Mutations in a nanobody directed at NHP2-like protein 1

A glutamate on the last helix of the target, NHP2-like protein 1, placed a negative charge amid the hydrophobic and polar residues of the binding site. All structures and outcomes here were computed, with a model's score for the interface serving as a prediction of binding rather than a measurement.

Target sequence: MTEPEVNPKAYPLADATLTKTILDLVQQASNYKQLRKGANEATKTLNRGISEFIVMAADAEPLEIILHLPLLCEDKNVPYVFVRSKQALGRACGVSRPVIATSVTIKEGSQLKPQIQSVQMAIERLLV

Starting nanobody: QVQLQESGGGLVQAGGSLRLSCAASGNTSSINVMGWYRQAPGKEREFVASIGRSGYTNYADSVKGRFTISRDNAKNTVYLQMNSLKPEDTAVYYCAVSLRFRPFIEANVDYWGQGTQVTVSS

Modelled complex:
């Protein structure tokens, strides 16, 4: 039995280890008020130039409702990555509902900066 | 649109060195990964090396330790230093650019250069 297939358009896709790192950071970003939830909010942070990176859920139904985000991230040179589960992303955001997109935002003097930079580099490695 | 111009190819003796350059022009602020592919006569185009904006690199096994990729982000130029060249390295070398945060594979390349011939004589 092969693993369930992920929509080919949902990449880069984080593996299990990177997913855990990303979701832990999303939870901390929420605690530090450095998180926006939702596709519309993520879009706003990209247009305003205040996004550190974007996390999306590969099981968004339909996936097409968030596919403008990869293109916008590319235009704005913002790293982006998919995780497999909108339920897991929702839990990391501290809500009891699925979340299909989030933006970790820029905050001067953030104690999360080293972790954010580490995730940004890990996402870049998926592309090289 | 991005335009790519390769230079630095030529004829060299086995064991010798060449340095390829590829300058990007146009809408270069959206460039993410730059790299090189090559195609020998009668063979499929193959990955050689790639480099991200932060300088993280990837190499095909056949060139590790002999080739070094580097990038000047201010000039939007990627370089391939090729040392210890072998006749098997003979190919047309193509500059390749990806604008997306996706794996740097042939299908994901957004722009290609026209290619530069590298010929390694024995």
């Amino acid at each position: 039995m092969t693993e369930p297939e992920v929509n080919p358009k949902a990449y880069p896709l984080a593996d299990a280890t990177l997913t855990k790192t990303i979701l832990d950071l999303v939870q901390q970003a929420s605690n530090y008020k450095q998180l926006r939830k939702g596709a519309n909010e993520a879009t706003k942070t990209l247009n305003r130039g205040i996004s550190e990176f974007i996390v999306m859920a590969a099981d968004a139904e339909p996936l097409e409702i968030i596919l403008h985000l990869p293109l916008l991230c590319e235009d704005k040179n913002v790293p982006y990555v998919f995780v497999r589960s909108k339920q897991a992303l929702g839990r990391a955001c501290g809500v009891s509902r699925p979340v299909i997109a989030t933006s970790v935002t820029i905050k001067e003097g953030s104690q999360l900066k080293p972790q954010i930079q580490s995730v940004q580099m890990a996402i870049e490695r998926l592309l090289v | 649109q991005v335009q790519l111009q390769e230079s630095g190819g030529g004829l060299v003796q086995a064991g010798g060195s060449l340095r390829l350059s590829c300058a990007a022009s146009g809408n270069t602020s959206s460039i993410n990964v730059m790299g090189w592919y090559r195609q020998a006569p009668g063979k499929e185009r193959e990955f050689v090396a790639s480099i991200g904006r932060s300088g993280y690199t990837n190499y095909a096994d056949s060139v590790k330790g002999r080739f070094t990729i580097s990038r000047d982000n201010a000039k939007n130029t990627v370089y391939l230093q090729m040392n210890s060249l072998k006749p098997e390295d003979t190919a047309v070398y193509y500059c390749a650019v990806s604008l997306r945060f996706r794996p740097f594979i042939e299908a994901n390349v957004d722009y290609w250069g026209q290619g530069t011939q590298v010929t390694v004589s024995s």

Residues were numbered sequentially along each chain, not by an antibody scheme. Initially, the nanobody's CDR2 loop hydrogen-bonded to that glutamate, target Glu124, through Arg53 and Ser54, while its Tyr56 and Asn58 reached the target's C-terminal Val128. In CDR3, Phe101 lay against target Asn77, Val78, Pro79 and Leu127. Each candidate was a mutated copy of the best nanobody so far, called the template, and was compared with it.

The first candidate, S54P with P103I, was inferior by the score and could not be placed reliably on the target. Ser54 had bonded to target Glu124 through both backbone and side chain, and proline lacks a donor in either. In CDR3, Pro103 had rested on target Tyr11 and Leu127. Either mutation could have been responsible.

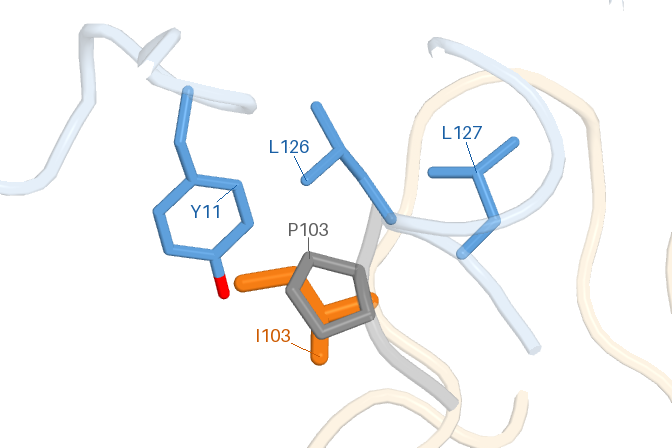
P103I overlaid on the template pose near target Tyr11 and Leu127, with the old side chain gray, the new one orange and target residues blue. Throughout, dashed lines are the polar contacts of just the one model drawn; the discussion ignores those that don't recur across predictions.

S30L with R102W also proved inferior, and its pose was uncertain. Ser30 in CDR1 had made no stable contact, and Arg102 in CDR3 had only grazed target Tyr80 and Leu127, so lost contacts did not explain the result.

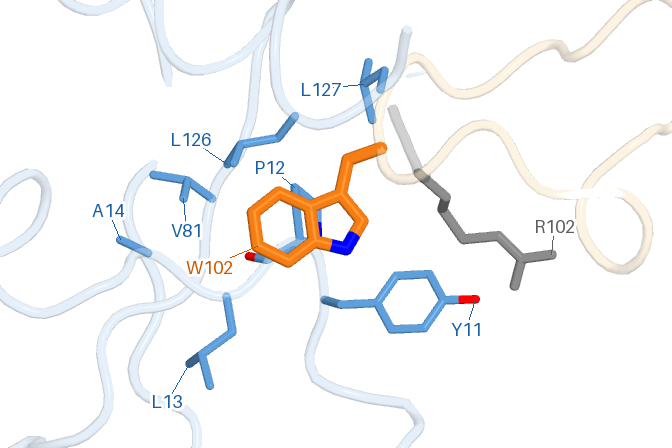
R102W overlaid on the template pose near target Tyr11, Leu13 and Leu127.

Combining G55H and L99K gave an inferior score and no dependable pose. Gly55 in CDR2 had sat at the edge of target Glu124, where histidine may have lacked room. Leu99 in CDR3 had no lasting contact to lose.

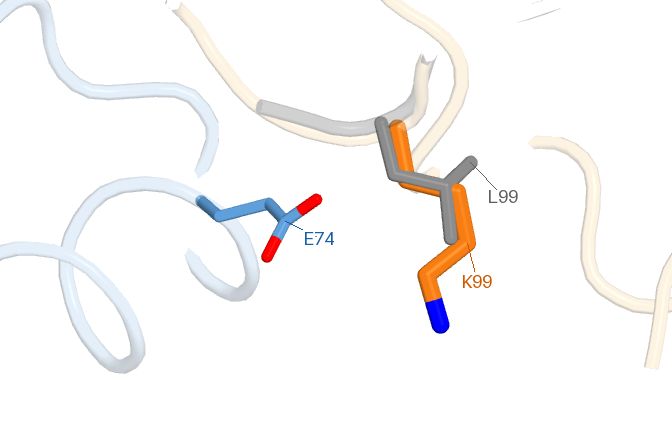
L99K overlaid on the template pose near target Glu74.

S30G with P103I was likewise inferior, with its placement unresolved. Both candidates carrying P103I had now scored lower, suggesting that proline's rigid ring helped hold CDR3 against target Tyr11 and Leu127, although the mutation was never tested alone.

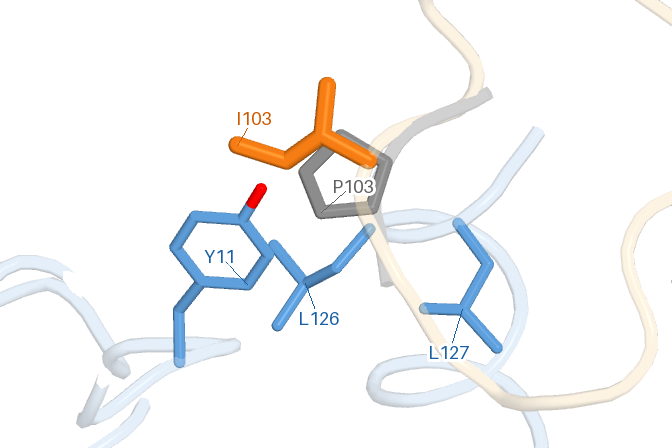
P103I overlaid on the template pose near target Tyr11, Leu126 and Leu127.

S54F with Y56F was far superior by the score and became the template. Phe54 gave up serine's side-chain bond to target Glu124 but kept the backbone bond and spread over target Pro79, Gln120 and Glu124. Phe56 lay along target Glu124 and Arg125, whereas tyrosine had touched Arg125 and Val128. The backbones of Gly55 and Phe56 also bonded to the glutamate, and CDR1 reached target Asn77, while CDR3 lost contacts through Pro103 and Phe104. The rings probably helped by covering nonpolar surface and sheltering the backbone bonds, but their shares could not be separated.

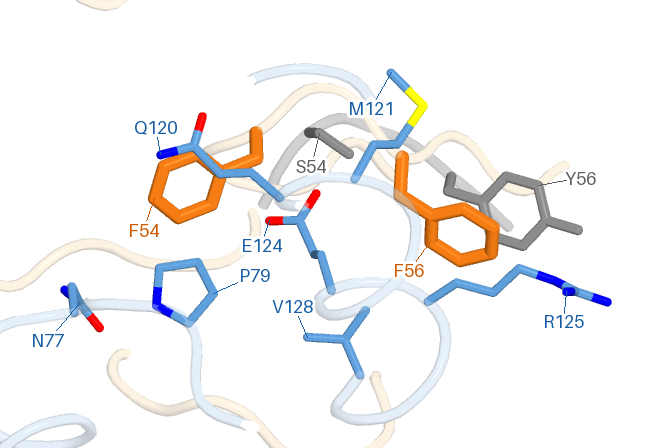
S54F and Y56F with target Pro79, Gln120, Glu124 and Arg125.

R53S alone was far inferior. Arg53 had leaned on target Asn77, and serine hydrogen-bonded there instead, retaining the backbone bond to target Glu124. However, the nanobody's Ser30 and Asn32 lost hold of that asparagine, and new contacts with target Met121 and Val128 did not compensate. The long arginine side chain may have braced CDR1 in position.

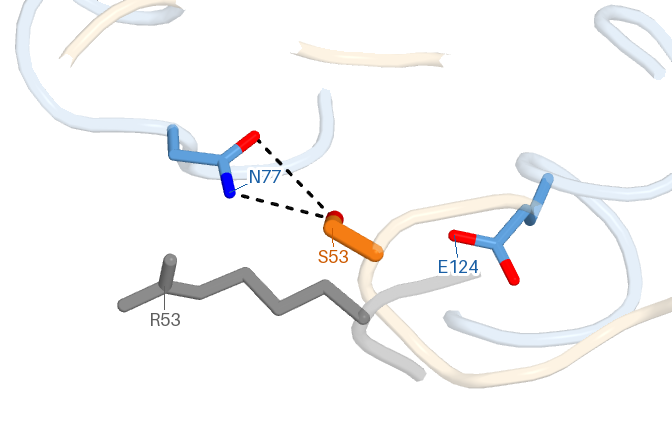
R53S with target Asn77 and Glu124.

The candidate carrying G52N and F54T scored as far inferior and had no reliable pose. Threonine was probably too short to replace the ring over target Pro79 and Gln120. Asparagine also added bulk in CDR2, where Gly52 had just brushed target Glu124.

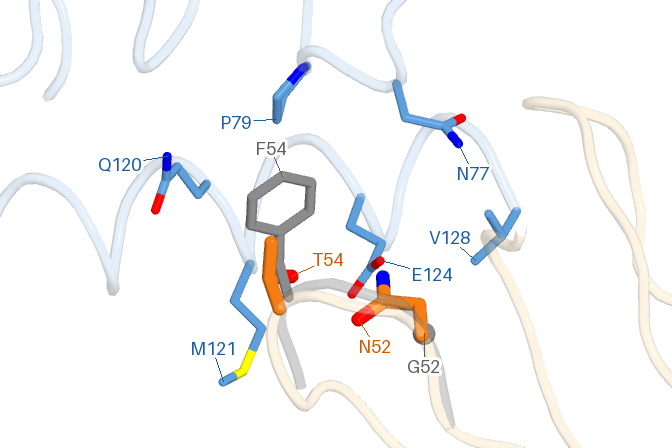
F54T and G52N overlaid on the template pose near target Pro79, Gln120 and Glu124.

G52N with F54K was also far inferior. In a shifted pose, Asn52 met target Val128 and Lys54 formed a salt bridge with target Glu124. Position 54 lost its backbone bond and its contacts with target Pro79 and Gln120, and CDR1 released target Asn77. Pairing the charges did not offset these changes.

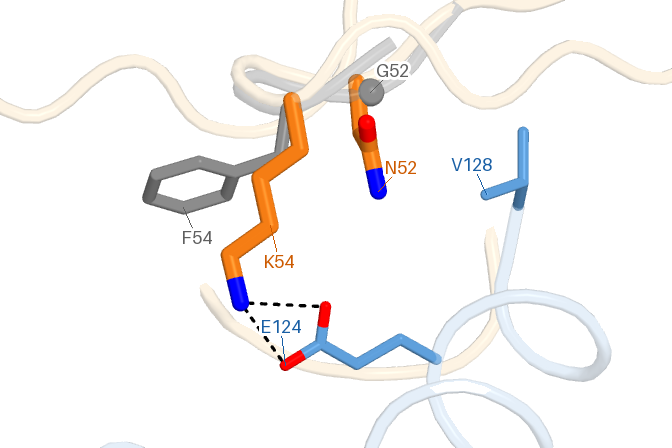
F54K and G52N with target Glu124 and Val128, the old nanobody overlaid on the new pose.

G55D with F101S left the score far inferior and the pose undetermined. Aspartate put a negative charge where Gly55 had bonded to the negative target Glu124, plausibly causing repulsion. Serine removed the CDR3 ring that had spanned target Val78, Pro79 and Leu127.

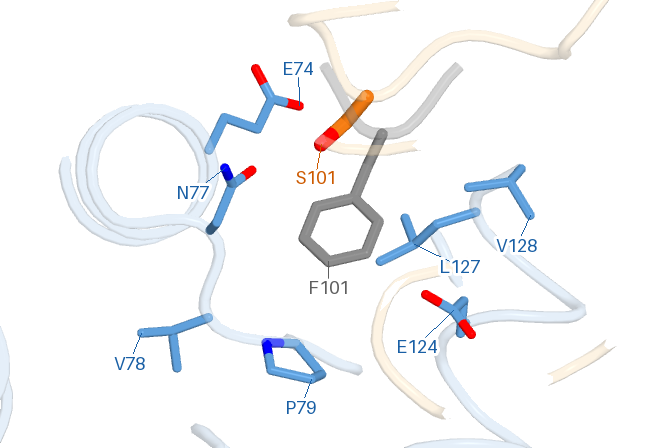
F101S overlaid on the template pose near target Val78, Pro79 and Leu127.

F54W with R102S was superior, and both mutations were carried forward. Tryptophan reproduced phenylalanine's contacts with target Pro79, Gln120 and Glu124. Ser102 only skimmed target Leu127 and Val128, where arginine had made a backbone bond to Leu127, while neighbouring Phe101 gained contact with target Glu74. This comparison could not assign the gain to either mutation.

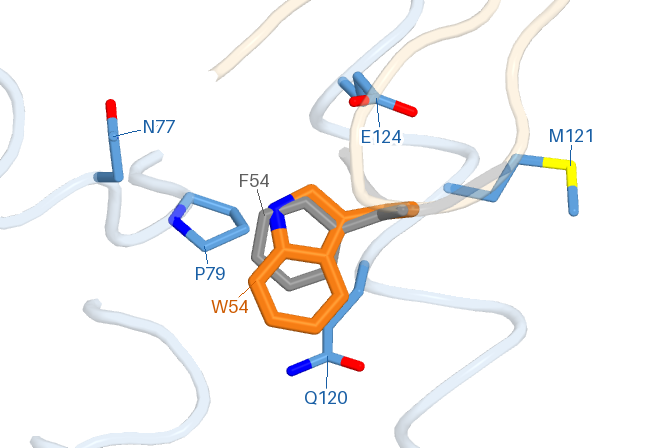
F54W with target Pro79, Gln120 and Glu124.

G55S with F56H scored about level with the template, which was retained. Both residues kept their backbone bonds to target Glu124, and histidine lay along target Glu124 and Arg125 as phenylalanine had. A small side chain at 55 and a more polar ring at 56 thus appeared acceptable together.

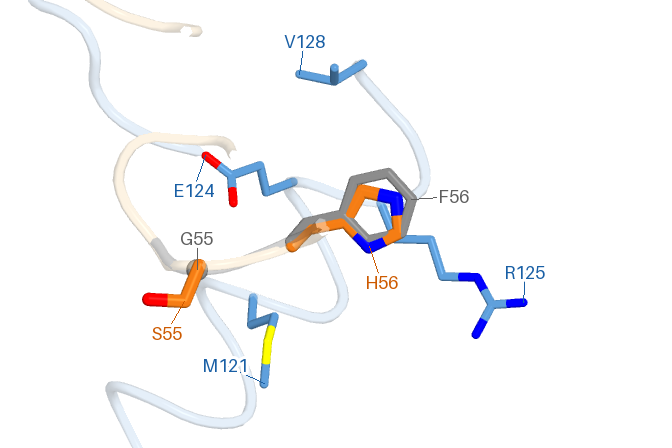
F56H and G55S with target Met121, Glu124 and Arg125.

An inferior score followed S30T with F101I. Thr30 lost serine's backbone bond to target Asn77. Phe101 had touched target Glu74, Asn77, Val78, Pro79 and Leu127, but isoleucine reached only the leucine, suggesting that a branched hydrophobic side chain could not span the patch.

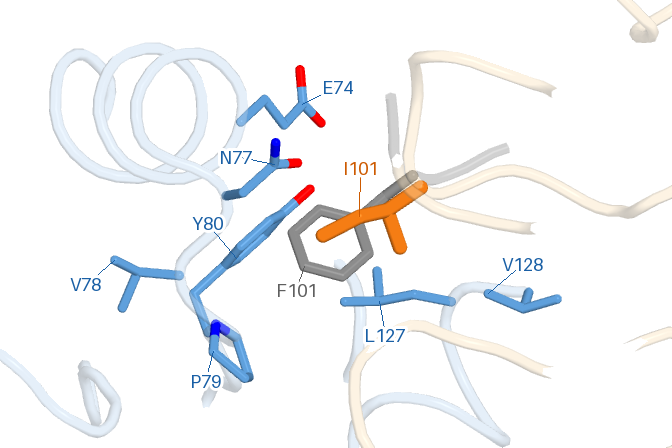
F101I with target Glu74, Asn77, Val78, Pro79 and Leu127.

The reversion W54F was superior by the score and became the new template. Position 54 contacted the same residues, and Arg53 regained its contact with target Asn77, so the smaller ring may have seated the loop better. This nanobody differed from the earlier Phe54 template only by R102S, which therefore accounted for its advantage over that design, perhaps by letting Phe101 settle against target Glu74.

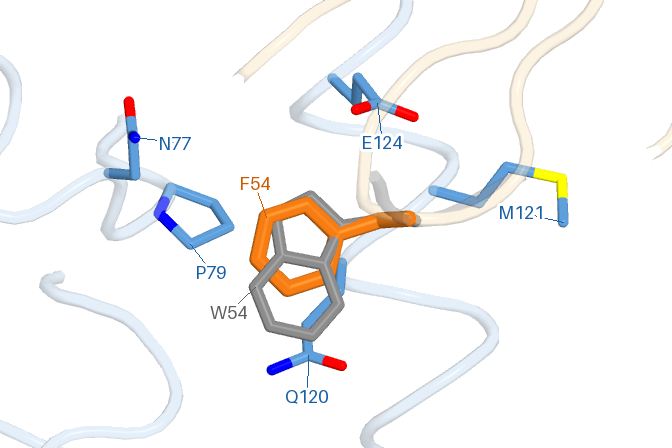
W54F with target Asn77, Pro79, Gln120 and Glu124.

G52L with F54V was far inferior and yielded no trustworthy pose. Valine, though hydrophobic, probably could not cover target Pro79 and Gln120 as the ring had, and leucine may have crowded the loop beside target Glu124. The two effects were not separable.

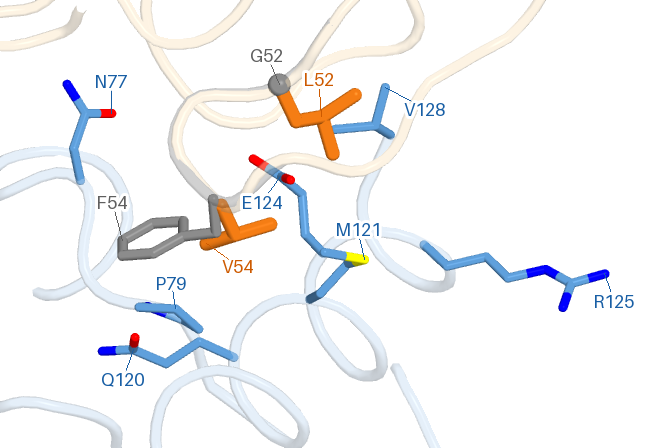
F54V and G52L overlaid on the template pose near target Pro79, Gln120 and Glu124.

On its own, F101Q was inferior. Glutamine bonded to the backbone of target Tyr80 and touched that residue and Leu127, but gave up target Glu74, Asn77, Val78 and Pro79. CDR1 rearranged its bonds to target Asn77, and its Val33 left target Val128. The new polar contacts apparently were worth less than the ring's broad coverage.

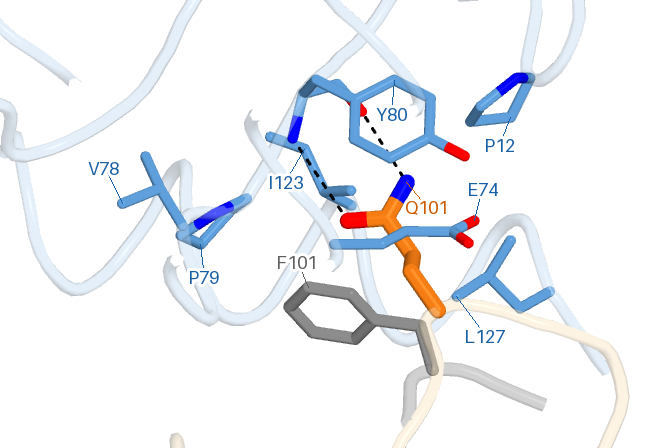
F101Q with target Glu74, Pro79, Tyr80 and Leu127.

F56I together with F101Q again scored as inferior. Ile56 kept phenylalanine's contacts with target Glu124 and Arg125 and added target Met121, while Gln101 behaved as before. Since F101Q alone had lowered the score, there was no clear evidence against isoleucine.

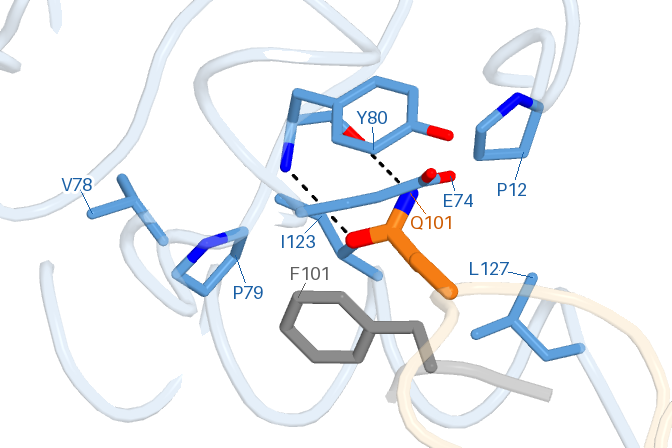
F101Q, in the candidate also carrying F56I, with target Pro79, Tyr80 and Leu127.

The pair G55Q and F56V was inferior too. Val56 preserved the earlier contacts and reached target Met121, but Gln55 lost glycine's backbone bond to target Glu124. The nanobody's Arg53 gained bonds to target Asn77, while Val33 left target Val128 and Phe101 left target Glu74. The lost backbone bond was a plausible, unproven cause.

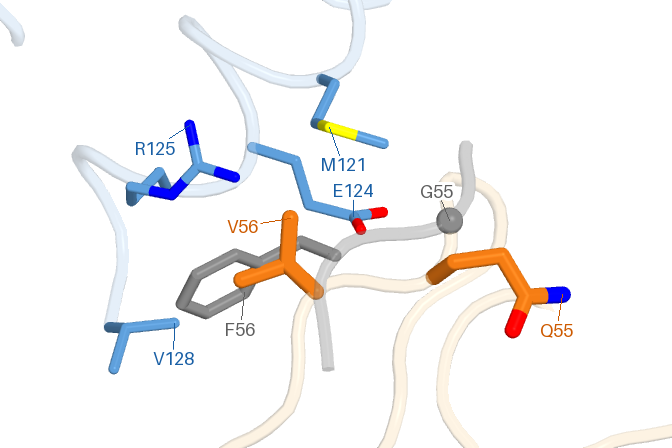
F56V and G55Q with target Met121, Glu124 and Arg125.

G55R with L99A came out far inferior. Despite its opposite charge, Arg55 hardly met target Glu124 and lost the backbone bond. Ala99 dropped leucine's marginal contact with target Asn77, CDR1 lost contacts with the same residue, and Phe101 left target Pro79. Arginine's bulk may have displaced the loop, though L99A could have contributed.

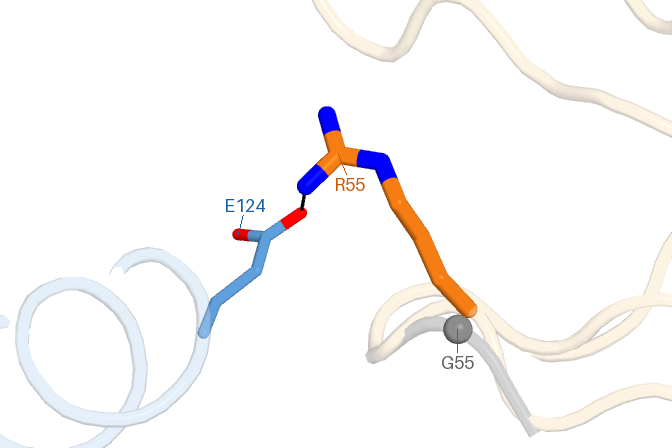
G55R with target Glu124, the old nanobody overlaid on the new pose.

The best design overall carried S54F, Y56F and R102S. It was far superior to the starting nanobody by the score, and its predicted interface was confident.

Final nanobody: QVQLQESGGGLVQAGGSLRLSCAASGNTSSINVMGWYRQAPGKEREFVASIGRFGFTNYADSVKGRFTISRDNAKNTVYLQMNSLKPEDTAVYYCAVSLRFSPFIEANVDYWGQGTQVTVSS

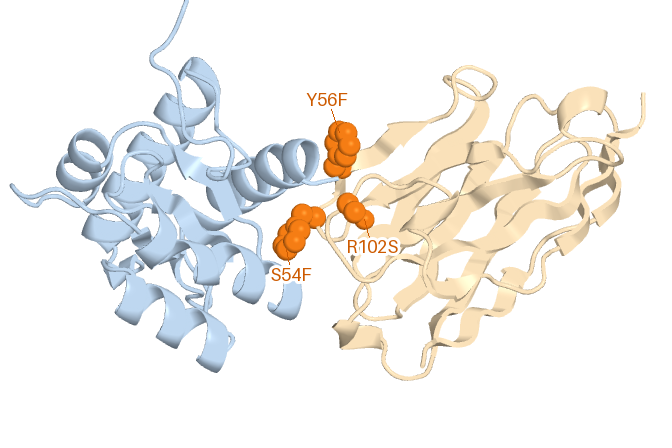
The final complex, with the target pale blue, the nanobody pale orange and side chains differing from the start as orange spheres.

For this target, the predictions favored a CDR2 whose backbone, from positions 53 to 56, hydrogen-bonded to target Glu124. The preferred nanobody side chains were arginine at 53 against target Asn77, phenylalanine ahead of tryptophan at 54 over target Pro79 and Gln120, and a ring at 56 along target Arg125, though aliphatic residues there were not ruled out. In CDR3, they favored phenylalanine at 101, bridging the target's Glu74 to Pro79 stretch and Leu127, and serine over arginine at 102. CDR1 completed the modelled interface, with Ser30 and Asn32 at target Asn77 and Val33 at target Val128.

The predictions argued against shortening Arg53 to serine or removing the ring at 101. On evidence from paired mutations only, they also disfavored nonaromatic residues at 54, replacing Gly52 or Pro103, and anything larger than serine at 55. Neither candidate that placed a new positive charge beside target Glu124 improved predicted binding, which appeared to rest instead on backbone bonds flanked by aromatic rings.